# A nanobody against Lactobacillus johnsonii orotidine 5'-phosphate decarboxylase

The nanobody covers a patch of helices and an adjoining loop on orotidine 5'-phosphate decarboxylase from Lactobacillus johnsonii. This surface mixes charged side chains with exposed hydrophobic ones.

Target sequence: MSRPVIVALDLDNEKKLNELLPKLGKPENVFIKIGMELFFNEGPKIVKQLSEQGYQIFLDLKMNDIPNTVYNGAKALARLGITYTTVHALGGSQMIKAAKDGLIAGTPIDKNVPKLLAVTELTSISDEILHYEQNCNLSMNDQVLSLATTAKKAGADGVICSPLEVKDLRQKVGEDFLYVTPGIRPAGNAKDDQSRVATPLQAKEWGSTAIVVGRPITLATDPEAAYEAIKKEFN

Starting nanobody (VHH) sequence: QLQLVESGGGLVQAGGSLRLSCTASGSAYMMGWFRQGPGKEREFVAYINLPGGDTYYADSVKGRFTISRDNAKNTLYLQMNSLKSEDTAVYYCAARVELGSRIVTVWGKGTRVTVSS

Predicted complex (target, then binder):
Amino acid sequence: MSRPVIVALDLDNEKKLNELLPKLGKPENVFIKIGMELFFNEGPKIVKQLSEQGYQIFLDLKMNDIPNTVYNGAKALARLGITYTTVHALGGSQMIKAAKDGLIAGTPIDKNVPKLLAVTELTSISDEILHYEQNCNLSMNDQVLSLATTAKKAGADGVICSPLEVKDLRQKVGEDFLYVTPGIRPAGNAKDDQSRVATPLQAKEWGSTAIVVGRPITLATDPEAAYEAIKKEFN
Amino acid sequence: QLQLVESGGGLVQAGGSLRLSCTASGSAYMMGWFRQGPGKEREFVAYINLPGGDTYYADSVKGRFTISRDNAKNTLYLQMNSLKSEDTAVYYCAARVELGSRIVTVWGKGTRVTVSS
């Protein structure tokens, strides 16, 4: 089975989206990530339209609120035909369970329930922020492991994590779990302000179940060719 | 593995009523009914979320069909009123269940409903 390569759309409107998407290939071969920027500008209708066109969709809103609010939000999102969605693991097990229950309740009985991914620590969280601003006495590795373990126990289907974390997490949390990793670019892409990147081949070898790739695809001269090359390297 | 057993199908005149039953051997997140008419694809009829009891209906059956559940008996009902010839189909019970670590839909064998004009 091929492991998904998810294209991060760093776009803010429908016009730019309509210009890019045809360059990625047939909709049924394309898996996209929609984040806050596009979603807040275009709303849920664009997500539903893209789903109806045949795209697989990772709706990455990183839900974080009290459990009842997240339940109702997840229930609403489940009707959009999405494949993956996210919560913050820092919101705790009750919130994570509420998100999962909402996805189940909102998904029509003849449709697949979207997979729930828990975000552990955002890549912007340094050791200093973890210790001094979040008041956490664990190392980053132990914090990420603790959050991933809690998320799985609460009913999440996987985590968003650094590619550098996947090997250890798979061993300690389990292989029957999704490890979705951003921060991936092909070898030879020299200019990126990300300090913790991996190649698609490294992500494959370390056990990522899916990868998220942005500009190496979206800004390529031939986005479809770049996308297919990354799929081959990862699979 | 969860088993679903439908009953209550039969021949009925247009305008008449019929009640379908579906007994489940275990717990489910939701249960519902689908139908497949001659030469047609299987289509959604109604479902009920559990445990809260929220119900959902296809537009073609709203106001005529009522889905309900007896939690103590693990039995799903479909009360079908004001039946029309286009309601003729095999009716399938379905349940959303947890199987291992996955959430899947399990289907019954179906019960035949024929509405004569």

All structures and changes in binding here come from computation, not measurement. Numbering runs sequentially along each chain rather than by an antibody scheme. Each trial edits the best nanobody so far, called the incumbent, and is compared with it.

## Trial 1: Y47V/Y56D/R96Y

Binder Y47 rests against target P108 and I109, and binder Y56 against target R79. Binder R96 hydrogen-bonds to the target backbone at T107, P108, I109 and K111, and touches I109 and V113. Together the edits are predicted to impair binding severely and are discarded. The variant cannot be placed reliably. Losing the arginine's bonds is a plausible cause, but no edit is tested alone.

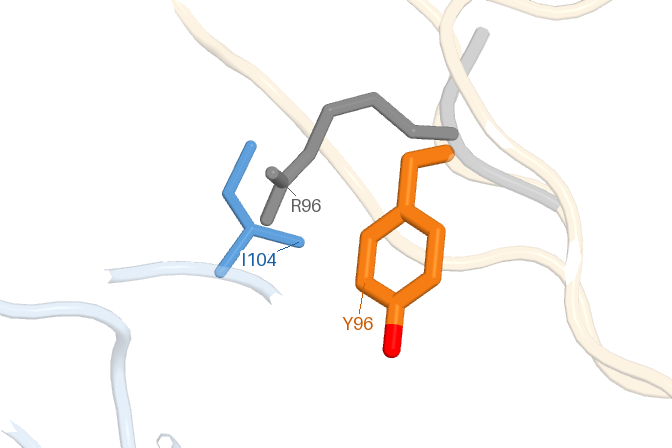
R96Y near target I104, with the old binder overlaid on the new pose, the old side chain gray, the new one orange and the target blue. The close-ups each come from a single predicted structure, whose polar contacts are dashed; the text counts only contacts that most of the models share.

## Trial 2: I103L

Binder I103 lies against target I104. With leucine, predicted affinity decreases sharply, and the starting design stays. No dependable pose emerges, so contacts cannot explain why so modest a change costs so much.

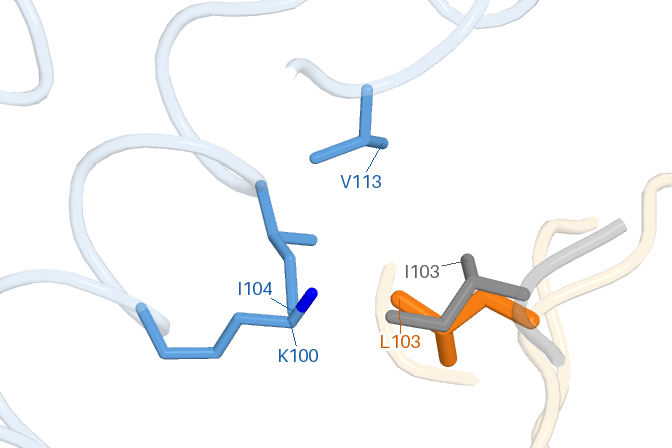
I103L with target K100, I104 and V113.

## Trial 3: M30Q

Binder M30 touches target A105 and I109. Computed binding goes up with glutamine, and this variant becomes the incumbent. Q30 still meets target I109 and adds hydrogen bonds to the backbone of I104 and T107. Its amide probably satisfies backbone groups exposed where the helix gives way to the loop.

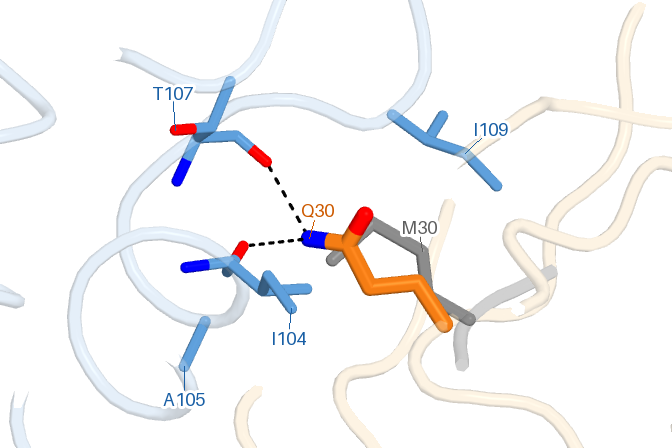
M30Q with target I104, A105, T107 and I109.

## Trial 4: A28T

Binder A28 has no persistent contact with the target. Predicted affinity is essentially unchanged, so alanine stays. Threonine finds no partner either. Elsewhere, contacts with target R79 and D176 appear and one with I104 disappears, to no clear net effect.

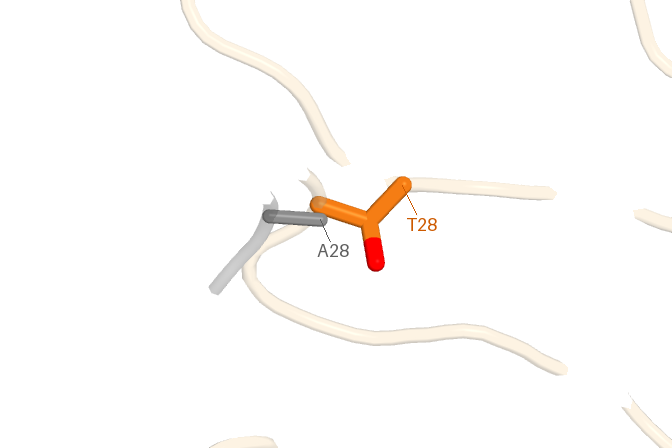
A28T, with no target residue near enough to draw.

## Trial 5: M31Q

Binder M31 only grazes target I109. Computed binding holds about level, and the edit is not kept. Glutamine is just as marginal a contact, which suggests that this side chain contributes little to the interface.

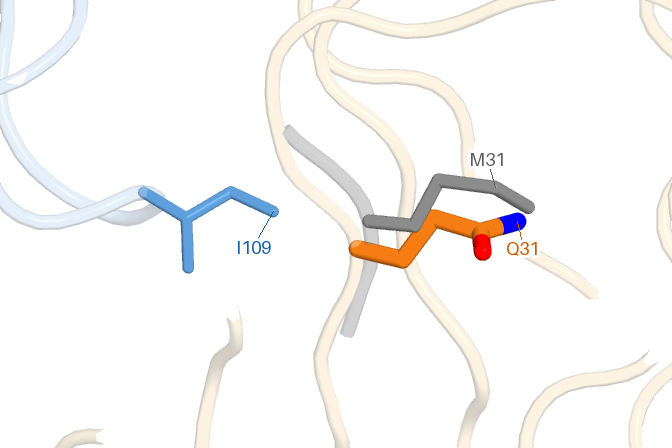
M31Q with target I109.

## Trial 6: I103L

Binder I103, still against target I104, becomes leucine again, now in a design carrying Q30. Predicted affinity hardly moves, and the incumbent keeps isoleucine. L103 reaches both I104 and V113 on the target. The contrast with trial 2 suggests that the earlier loss reflects that sequence background or an uncertain pose, rather than a misfit of leucine itself.

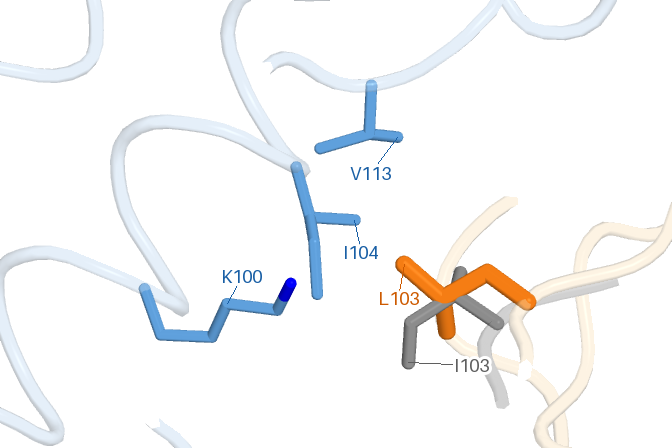
I103L beside target K100, I104 and V113.

## Trial 7: N49M/A95F/R96L

Binder N49 hydrogen-bonds to the backbone of target A105, and binder A95 brushes target I109. Binder R96 bonds to the target backbone at P108, I109 and K111. The combination is predicted to destabilize the complex greatly and is dropped. No trustworthy pose results. The new side chains cannot replace those hydrogen bonds, and phenylalanine may crowd the loop, but their effects cannot be separated.

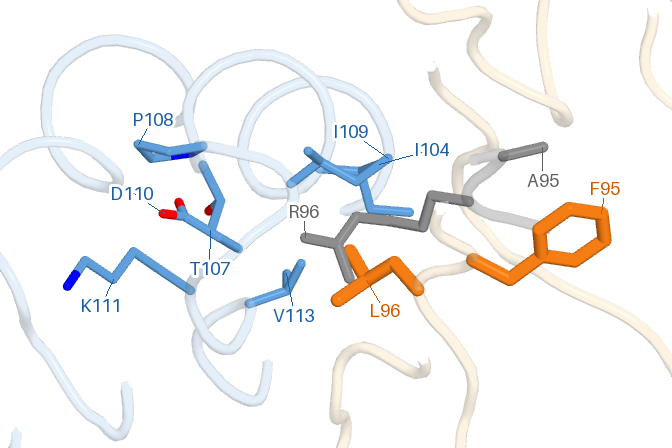
R96L and A95F with target I104, T107 through K111, and V113.

## Trial 8: G52D

Binder G52 has no lasting partner on the target. Aspartate is predicted to improve binding slightly and is carried forward. D52 forms a salt bridge with target K75, which also pairs with binder D54. Extra negative charge beside this lysine likely accounts for the small gain.

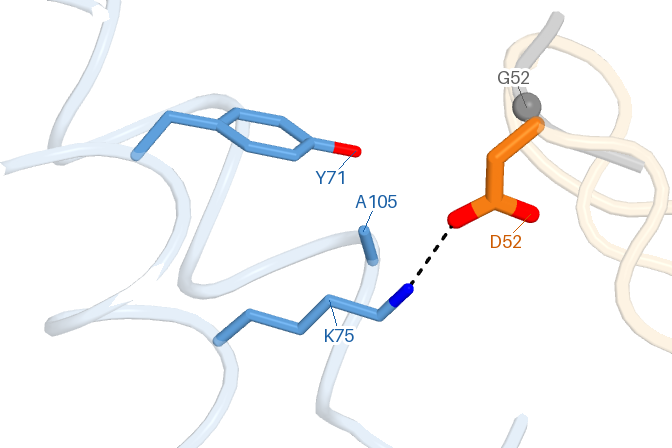
G52D with target Y71, K75 and A105.

## Trial 9: P51L/S101G/I103L

Binder P51 makes no consistent contact, while S101 hydrogen-bonds to target D176 and binder I103 touches target I104. Predicted affinity increases, and all three edits enter the incumbent. L51 now leans on target D101, G101 of the binder gives up the bond to target D176, and binder L103 spans target I104 and V113. Added packing may outweigh the lost bond. Since I103L alone is neutral in trial 6, the gain probably involves one or both of the other edits.

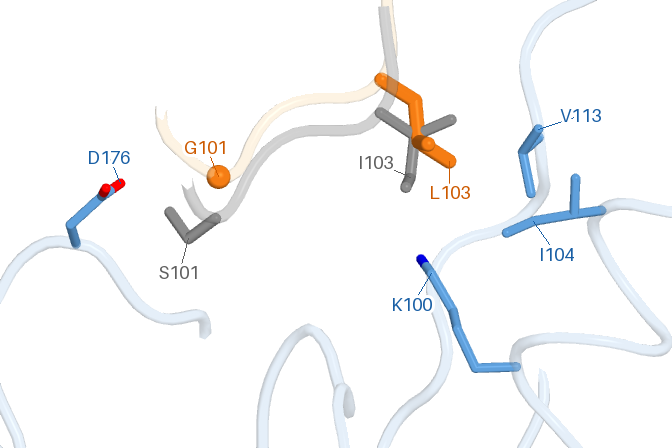
I103L and S101G with target K100, I104, V113 and D176.

## Trial 10: D52V

In the incumbent, binder D52 pairs with target K75 and hydrogen-bonds to target Y71. Computed binding goes down with valine, so aspartate remains. V52 sits against Y71 but makes neither polar interaction. Nonpolar contact appears to be a poor substitute here, even with new contacts elsewhere.

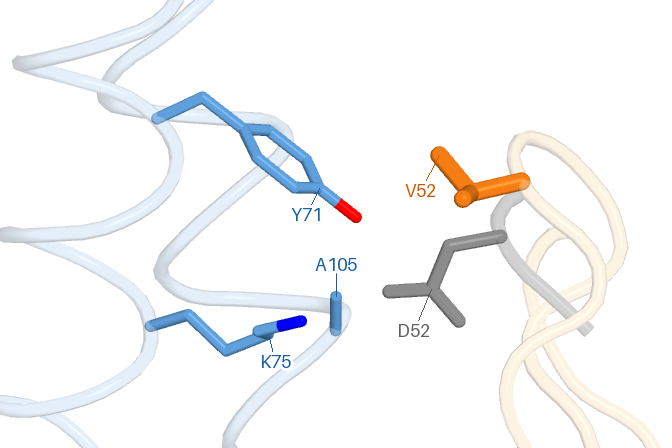
D52V with target Y71, K75 and A105.

## Trial 11: Q30M

Binder Q30 bonds to the backbone of target I104 and T107 and touches I104 and I109. Restoring methionine is predicted to impair binding greatly, and Q30 stays. M30 contacts target A105 and I109 without those bonds, and binder R96 loses its bond to target P108. Like trial 3, this points to the value of the amide, which may also help seat the loop against the arginine.

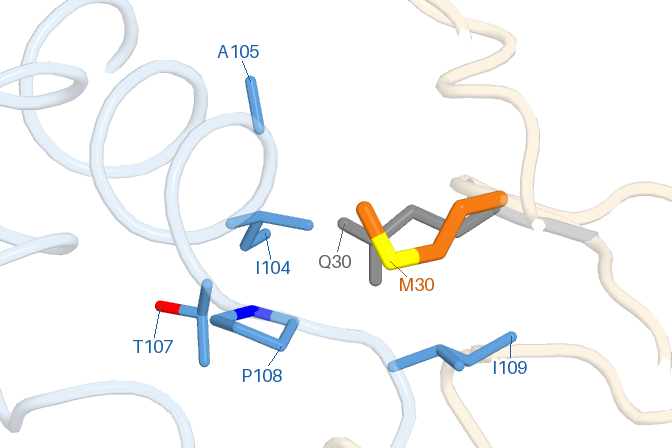
Q30M with target I104, A105, T107, P108 and I109.

## Trial 12: M31V/D52E/D54E

Binder M31 skims target I109. Binder D52 and D54 form salt bridges with target K75, and D52 also bonds to target Y71. The edits are predicted to destabilize the complex and are set aside. The glutamates retain these polar interactions and V31 remains peripheral, but binder Y47 and Y56 lose target R79, and binder L51 shifts from target D101 to Y71. The longer acids may displace their neighbours, although an effect of valine cannot be excluded.

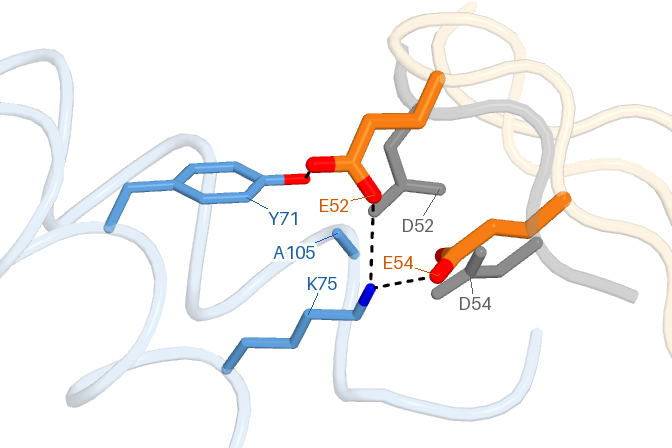
D52E and D54E with target Y71, K75 and A105.

## Trial 13: Q30I/Y47I/D52W

Binder Q30 bonds to the target backbone at I104 and T107. Binder Y47 bonds to target R79 and covers P108 and I109, while binder D52 engages target Y71 and K75. Computed binding goes down steeply, leaving the incumbent in place. The variant's position on the target is uncertain. Removing polar interactions across the site probably contributes, though no single edit can be blamed.

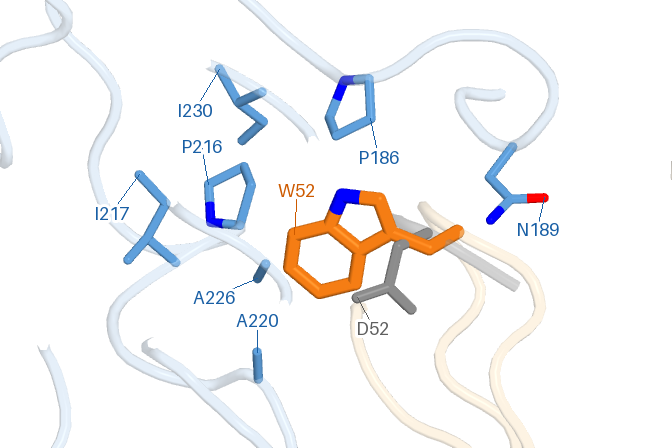
D52W, with the old binder overlaid on the new pose, near target residues including P186, N189, P216 and I217.

## Trial 14: Q30T

Binder Q30, with its bonds to the backbone of target I104 and T107, becomes threonine. Predicted affinity decreases, and glutamine is retained. T30 touches only target I109, and binder N49 loses its bond to target A105. Polarity alone seems insufficient, as threonine is probably too short to reach the backbone.

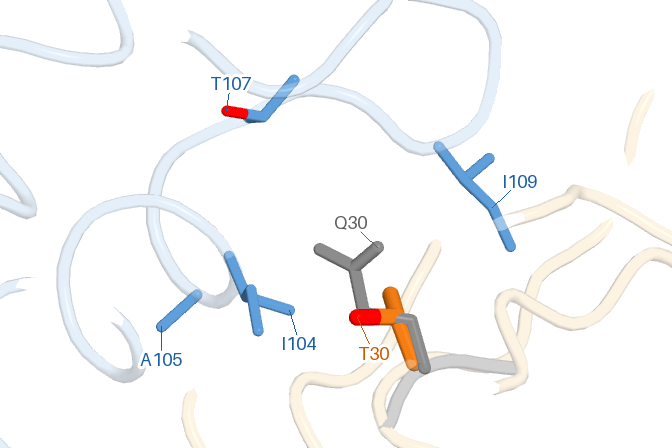
Q30T with target I104, A105, T107 and I109.

## Trial 15: L103I

Binder L103 lies across target I104 and V113. Returning to isoleucine leaves computed binding about the same, and the incumbent keeps leucine. I103 touches only I104, so the V113 contact appears dispensable. This agrees with trial 6 and further ties the gain in trial 9 to P51L, S101G or both.

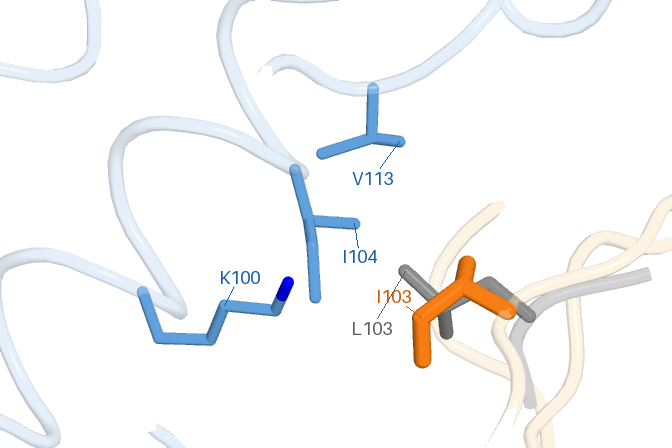
L103I with target K100, I104 and V113.

## Trial 16: N49L

Binder N49 touches target A105 and hydrogen-bonds to its backbone. Leucine is predicted to destabilize the complex severely and is not adopted. L49 still meets A105 but cannot form the bond, and binder Y47 loses its bond to target R79. Because the two side chains are similar in size, the missing amide is the likely cause. A new bond from binder Q30 to the same target alanine does not compensate.

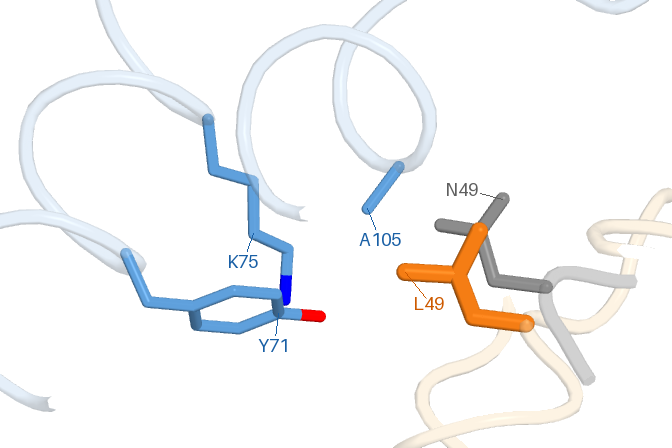
N49L with target Y71, K75 and A105.

## The final design

The best design carries M30Q/P51L/G52D/S101G/I103L. Its computed binding is far better than that of the start, and its interface is predicted with moderate confidence.

Final sequence: QLQLVESGGGLVQAGGSLRLSCTASGSAYQMGWFRQGPGKEREFVAYINLLDGDTYYADSVKGRFTISRDNAKNTLYLQMNSLKSEDTAVYYCAARVELGGRLVTVWGKGTRVTVSS

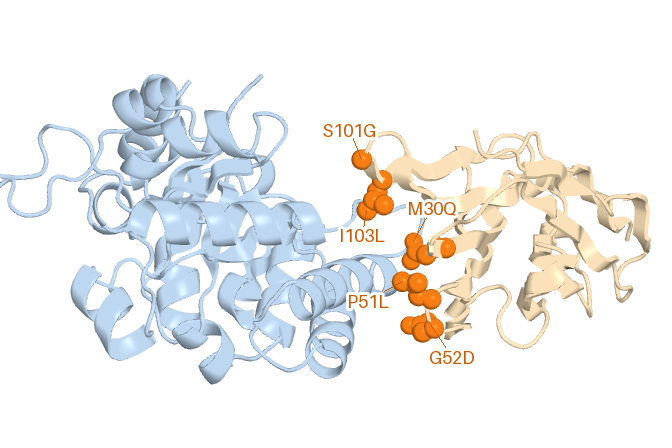
The whole final complex, with the target pale blue, the binder pale orange and side chains that differ from the start as orange spheres.

## What the target wants from a binder

The predictions favor side chains that hydrogen-bond to the target backbone between I104 and K111. Single edits support glutamine at binder position 30 and asparagine at 49. Binder R96 bonds to the same stretch, although it is changed only alongside other residues. Beside target K75, the predictions favor aspartate at binder position 52 and, less certainly, at 54.

Packing surrounds these polar contacts. Binder Y29, F34 and Y47 cover target I104, P108 and I109, and binder Y56 lies against target R79, though none of these aromatics is tested alone. With Q30 present, either leucine or isoleucine serves at binder position 103. Binder L51 and G101 are supported only as a pair, while the single edits at 28 and 31 make little difference.

The changes to avoid, by these predictions, are swapping the amides at binder positions 30 and 49 or the acid at 52 for hydrophobic side chains, and shortening Q30 to threonine.